Substitutions in a minibinder against a Planctomycetaceae adenylate cyclase

The binder covers a surface of neighbouring strands and their adjoining loops, where exposed leucine and valine side chains lie among arginines, a lysine and a glutamate. This surface belongs to an adenylate cyclase from a Planctomycetaceae bacterium, and the sequence shown may be a single domain. All structures and binding outcomes here come from computation, and none from experiment.

Target sequence: MHLTAEQLKRLGAGIRRFKNTQIHTIDLSRANCVVDDSLVQQLQSHTTLVELNLSNSHITNQAIHHLILFTRLTSLNLANTAVDDECVDALLTMQQLKLLVLSNTEIATTTIEEIRPRMINTRIVYLR

Starting binder, 92 residues: MKKFNFTEEEKDKFALYIWEKSKAFLDKKGLSPEDGELSELEEKVLDFFEKLESVEVKVSESSFKSEEELKKKIKEFLEEVGLSSLFDELFN

At the start, the binder's first helix runs from target R116 and R123, across V125 and L99, to R16. A loop leads into the second helix, which returns past target K98 to R123. Each mutant is made from the incumbent, the best design so far, and compared with it. Substituted positions always belong to the binder.

1. The substitution is D to F at position 12, in the first helix. The aspartate forms salt bridges with target R116 and R123, lies against V125 and L127, and hydrogen-bonds to the Y126 backbone. The predicted effect is strongly negative. The mutant cannot be placed reliably on the target, probably because a bulky phenyl ring supplies neither the charge nor the hydrogen bond. The starting design remains the incumbent.

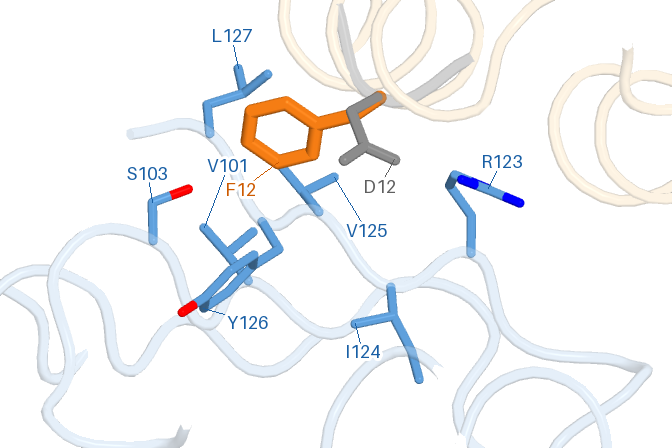
D to F at position 12 near target R123, V125, Y126 and L127, with the old side chain gray, the new one orange and target residues blue. Here and below, any dashes link polar atoms that lie close in one sampled model; the text counts only contacts that most of the models share.

2. This mutant combines D to E at position 27, P to F at 33, D to E at 35 and E to F at 53. Binder D27 and P33 contact target R16, D35 grazes target F18 and K19, and E53 pairs with target R123. Predicted affinity decreases sharply. E27 and F33 make only marginal contact, E35 pairs with target R72, and F53 rests on R123. One new salt bridge apparently fails to repay the two lost, though no substitution is isolated.

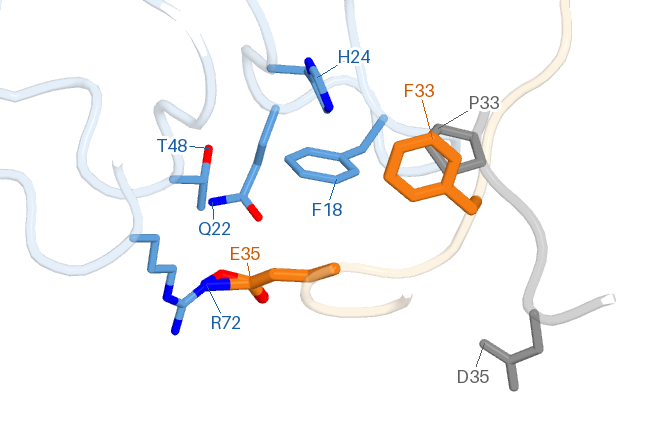
P to F at position 33 and D to E at 35, with target F18, H24 and R72.

3. The substitutions are K to Q at position 11, A to G at 15, L to N at 26 and E to P at 53. Binder L26 touches target R16, and the other three touch target R123. The modelled interface deteriorates severely, and no dependable binding arrangement emerges. Glycine and proline both tend to destabilize helices, so the two helices that meet R123 may be weakened together.

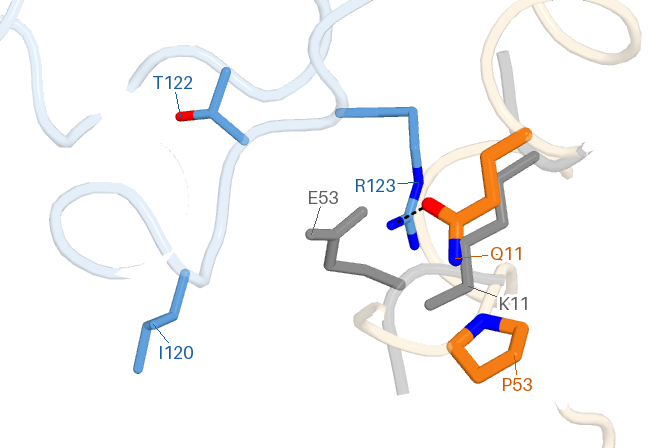
E to P at position 53 and K to Q at 11, with target I120, T122 and R123.

4. E to F at position 8 accompanies L to G at 16. The glutamate bridges target R116 and R123, while the leucine sits against target V125. The pair is predicted to be highly deleterious. The binder shifts, F8 touches R116 without either salt bridge, and G16 scarcely reaches V125. Lost charge pairing and lost hydrophobic packing could both contribute.

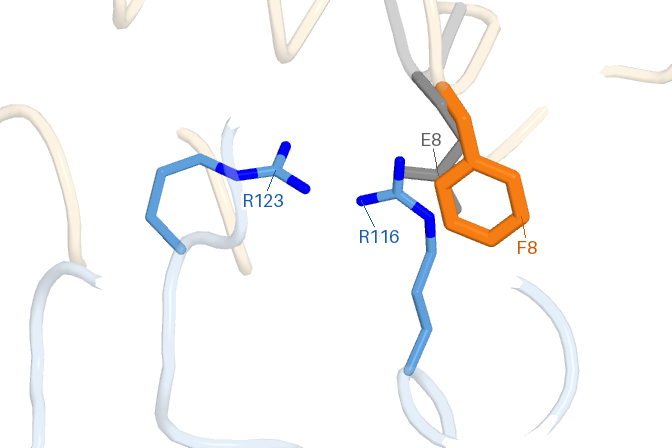
E to F at position 8, with target R116 and R123.

5. Next come P to Y at position 33 and E to Q at 53. The loop proline rests on target R16, and the glutamate pairs with target R123. Predicted affinity increases, and both substitutions enter the incumbent. Y33 lies against target R16 and H24, and nearby binder E34 reaches target K19. Q53 fits against target T122 and R123, hydrogen-bonding to R123 and to the backbone of I120 and T122. Unlike a carboxylate, its amide can donate hydrogen bonds. A closer fit at either site may explain the gain.

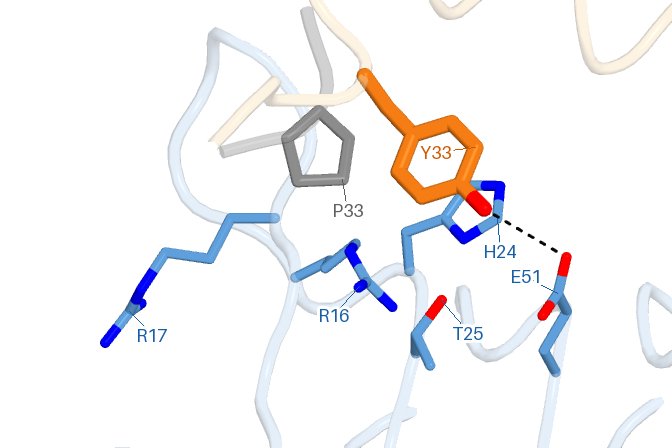
P to Y at position 33, with target R16, R17 and H24.

6. The mutant carries E to P at position 8 and D to S at 27. Binder E8 pairs with target R116 and R123, and D27 with target R16. The predicted effect is negative, so the incumbent stays. P8 has no stable contact, and S27 only brushes R16. Elsewhere, binder K11 loses target R123 and E42 loses its hydrogen bond to target H24, while binder W19, S32 and Y33 gain contacts with target S75, K19 and R16, respectively. These gains seem insufficient to offset the loosened hold around R116 and R123.

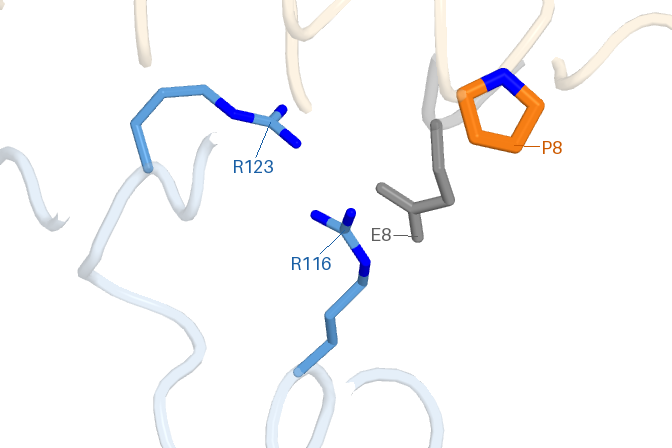
E to P at position 8, with target R116 and R123.

7. The substitutions are K to E at position 23, L to E at 31, S to I at 32 and E to K at 37. Binder K23 forms a salt bridge with target E51. In the loop, L31 grazes target R16, S32 grazes target R17, and E37 has no lasting contact. The modelled interface improves, and all four are carried forward. E23 now pairs with R16, despite lying near the like-charged E51. I32 lies against target K19, while E31 and K37 remain peripheral. Binder Y33 gains a hydrogen bond to R16, and D35 bonds to the backbone of target K19 and N20. The new pairing and a better seated loop are plausible causes, but their shares cannot be separated.

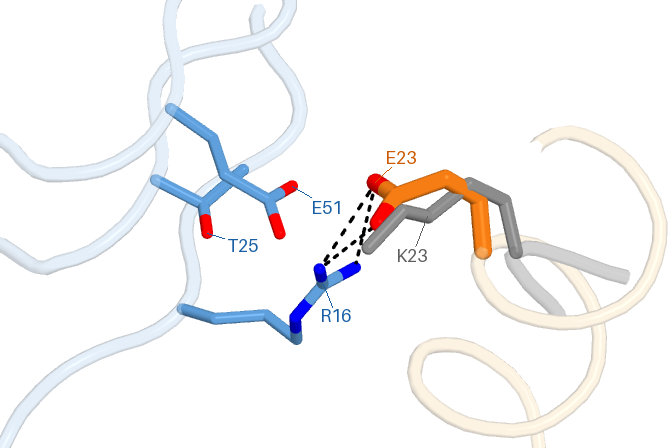
K to E at position 23, with target R16, T25 and E51.

8. L to M at position 26 changes a first-helix residue that leans on target R16. The substitution is predicted to be neutral and is not kept. Methionine makes the same contact, suggesting that either nonpolar side chain can cover this part of the arginine.

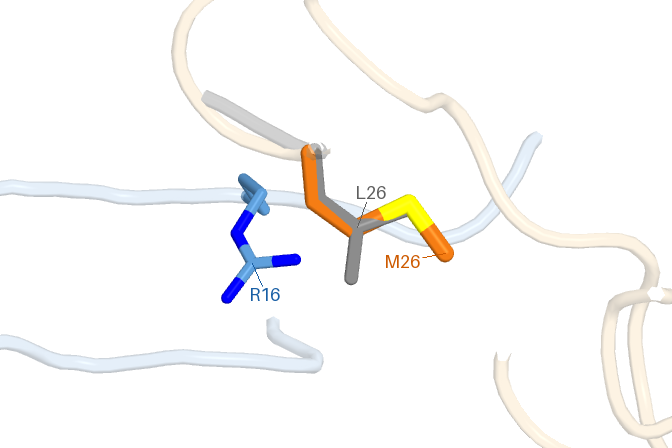
L to M at position 26, with target R16.

9. This mutant joins L to Q at position 16, L to V at 26, E to Q at 31 and I to L at 32. Binder L16, L26 and I32 contact target V125, R16 and K19, respectively, and E31 skims R16 and R17. Predicted affinity decreases greatly. V26 and L32 keep their partners and Q31 stays marginal, but Q16 contacts target L127 in place of V125. Binder D27 also loses its salt bridge to R16, and L46 its contact with target T74. A polar amide on a hydrophobic patch is a likely contributor.

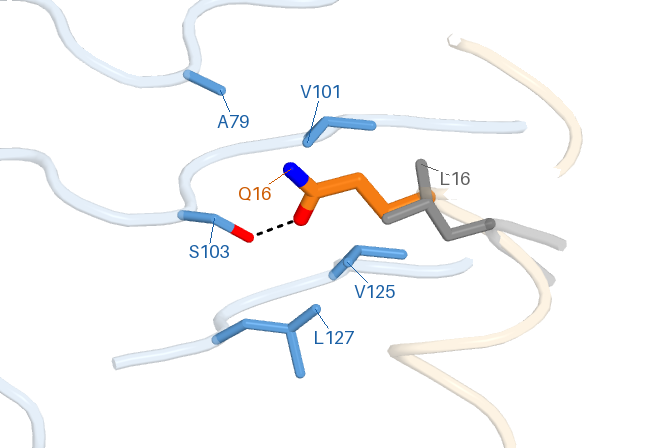
L to Q at position 16, with target V101, V125 and L127.

10. The substitutions are K to T at position 13, E to Y at 31, L to M at 46 and Q to M at 53. Binder K13 touches target L127, E31 skims target R16 and R17, L46 touches target T74 and K98, and Q53 hydrogen-bonds to target I120, T122 and R123. The predicted effect is neutral, leaving the incumbent in place. T13 and Y31 make faint contact, M46 retains K98, and M53 lies along target N121, T122 and R123. Binder F49 gains contact with R123 as K11 loses it, and D35 loses its bond to target K19. Added packing may compensate for the missing hydrogen bonds of Q53.

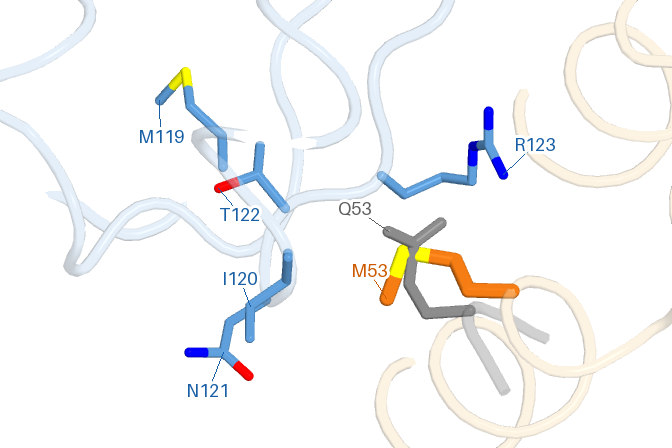
Q to M at position 53, with target N121, T122 and R123.

11. E to K at position 9 comes with L to M at 38. The glutamate just reaches target L127, and the leucine brushes target H24 and V50. Predicted affinity is essentially unchanged, and neither is retained. K9 still grazes L127, while M38 has no consistent partner. Both positions probably lie too far toward the rim to matter much.

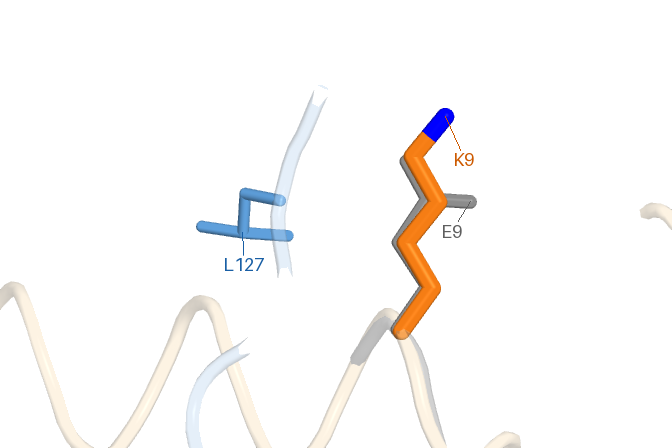
E to K at position 9, with target L127.

12. The mutant has K to R at position 13, L to N at 16, L to V at 26 and Y to R at 33. The first three original residues contact target L127, V125 and R16, respectively. Binder Y33 nestles against target R16, F18 and H24, hydrogen-bonds to R16, and makes backbone-to-backbone bonds with target R17 and K19. The combination is predicted to be severely deleterious, with no trustworthy placement of the binder. Plausibly, asparagine suits the hydrophobic patch poorly, and arginine trades aromatic packing for positive charge in an already basic region.

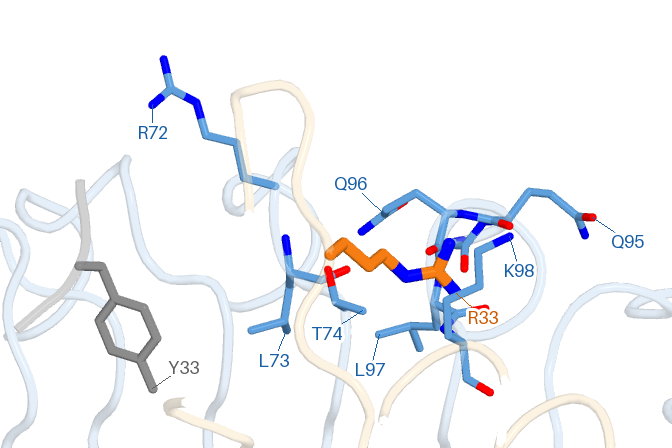
Y to R at position 33, with target R72, T74, Q96 and K98.

13. D to E at position 27 lengthens the acidic side chain paired with target R16. The modelled interface is about as good as before, and the incumbent stands. E27 forms a salt bridge with target R30 instead, so one charge pair may simply replace another.

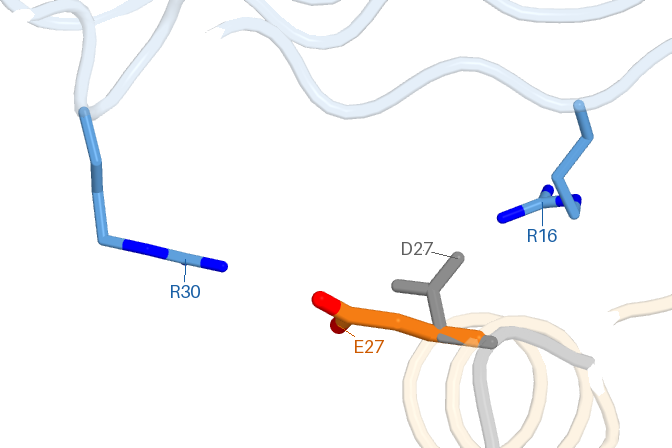
D to E at position 27, with target R16 and R30.

14. D to S at position 27 replaces the same partner of target R16 with a small, uncharged residue. This is predicted to be neutral and is not adopted. S27 hardly reaches R16, and binder L46 loses contact with target T74. The salt bridge appears dispensable here, perhaps because binder E23 also pairs with R16. That points toward the proline as the problem in mutant 6, although that design lacks E23.

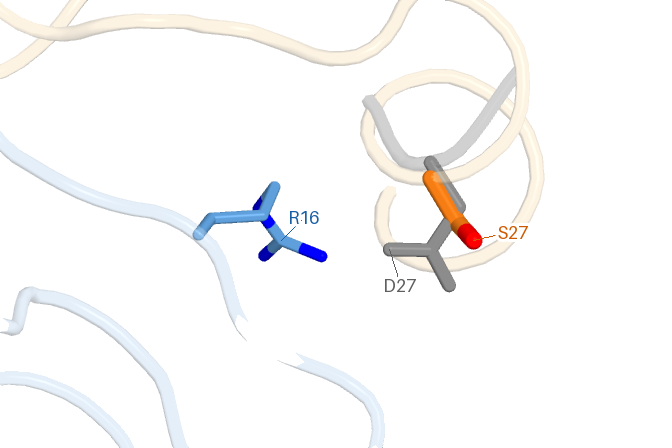
D to S at position 27, with target R16.

15. I to A at position 74 shortens a third-helix residue that has no persistent target contact. The predicted effect is positive, and the mutant becomes the incumbent. A74 has no target partner either, and binder L46 loses contact with target T74. The contacts do not explain the gain, though a change in the binder's internal packing is conceivable.

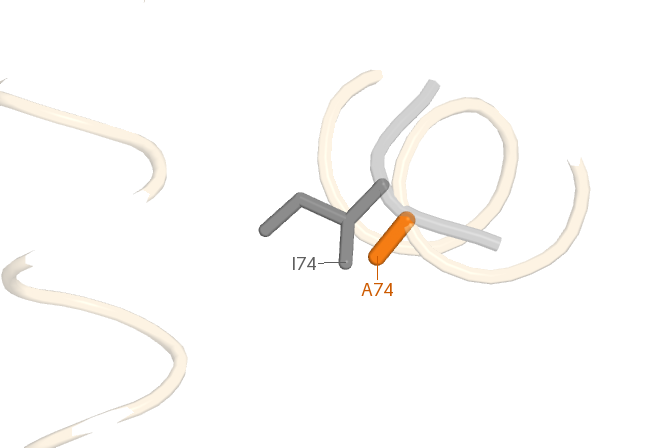
I to A at position 74, with no target residue close enough to draw.

16. The substitutions are K to A at position 13, A to R at 15, E to R at 31 and Q to I at 53. Binder K13 touches target L127, A15 sits against target R123, E31 skims target R16 and R17, and Q53 bonds to target I120, T122 and R123. The modelled interface deteriorates drastically, leaving no reliable bound structure. Arginine at 15 may crowd and repel R123, and branched isoleucine may fit poorly where glutamine and methionine are accommodated.

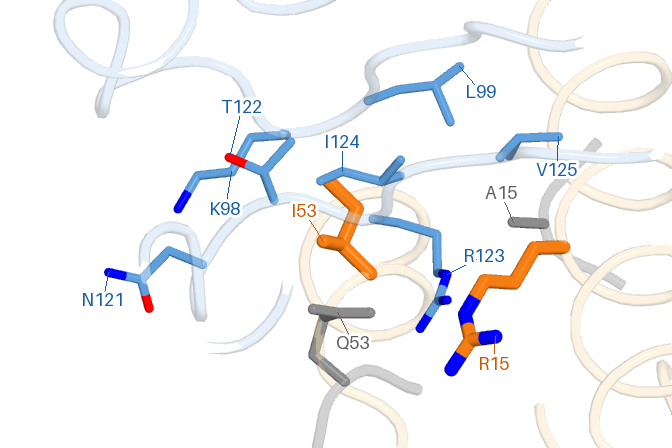
Q to I at position 53 and A to R at 15, with target K98, L99, T122 and R123.

17. E to L at position 31 is paired with Q to F at 53. The glutamate lightly touches target R16 and R17, and the glutamine bonds to target I120, T122 and R123. Predicted affinity decreases, so neither is kept. L31 remains marginal, while F53 touches only I120. Position 53 is the likelier cause, since the rigid ring gives up the hydrogen bonds without preserving the packing along T122 and R123 as methionine does.

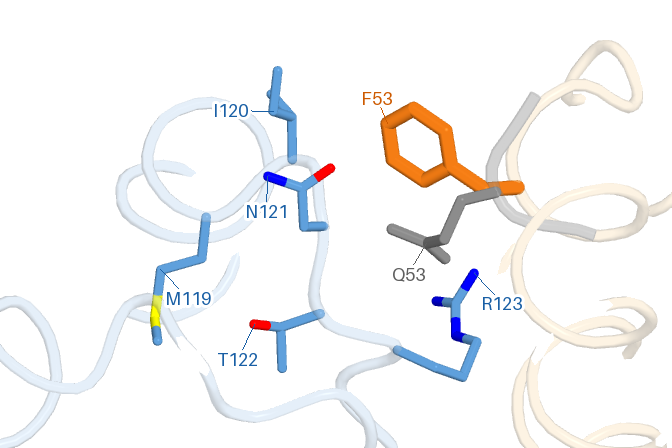
Q to F at position 53, with target I120, T122 and R123.

The best design overall is mutant 15, whose interface is modelled with confidence and predicted to be far better than the starting one. It carries K to E at position 23, L to E at 31, S to I at 32, P to Y at 33, E to K at 37, E to Q at 53 and I to A at 74.

Final binder: MKKFNFTEEEKDKFALYIWEKSEAFLDKKGEIYEDGKLSELEEKVLDFFEKLQSVEVKVSESSFKSEEELKKKAKEFLEEVGLSSLFDELFN

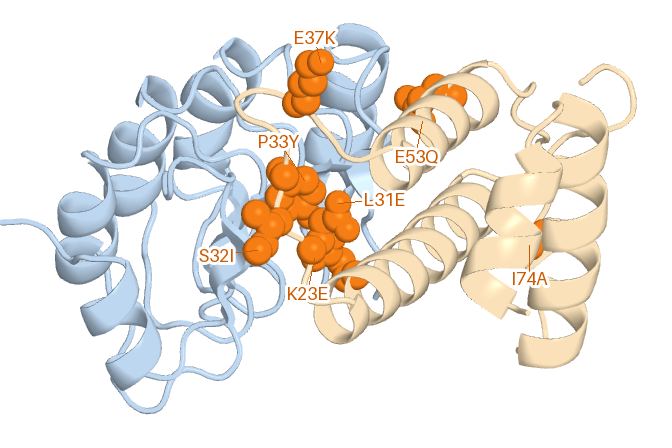
The whole final complex, with the target pale blue, the binder pale orange and side chains that differ from the start as orange spheres.

The predictions favor a first helix with acidic residues at 8 and 12 facing target R116 and R123, with the most direct evidence for D12. They also favor keeping a small alanine at 15 beside R123 and leucine at 16 on target V125, although these change only in combinations. Binder W19 and F49, never varied, cover target L99. Around target R16 and K19, the preferred set is glutamate at 23, leucine or methionine at 26, isoleucine at 32 and tyrosine at 33. Position 53 appears to suit a flexible, uncharged side chain such as glutamine or methionine that can follow target T122 and R123.

Binder positions 9, 27 and 38 tolerate some change, and alanine at 74 is favored for reasons the contacts leave open. The predictions disfavor designs that remove the acids at 8 or 12, put glycine or a polar residue at 16, introduce arginine at 15 or 33, or place proline, isoleucine or phenylalanine at 53.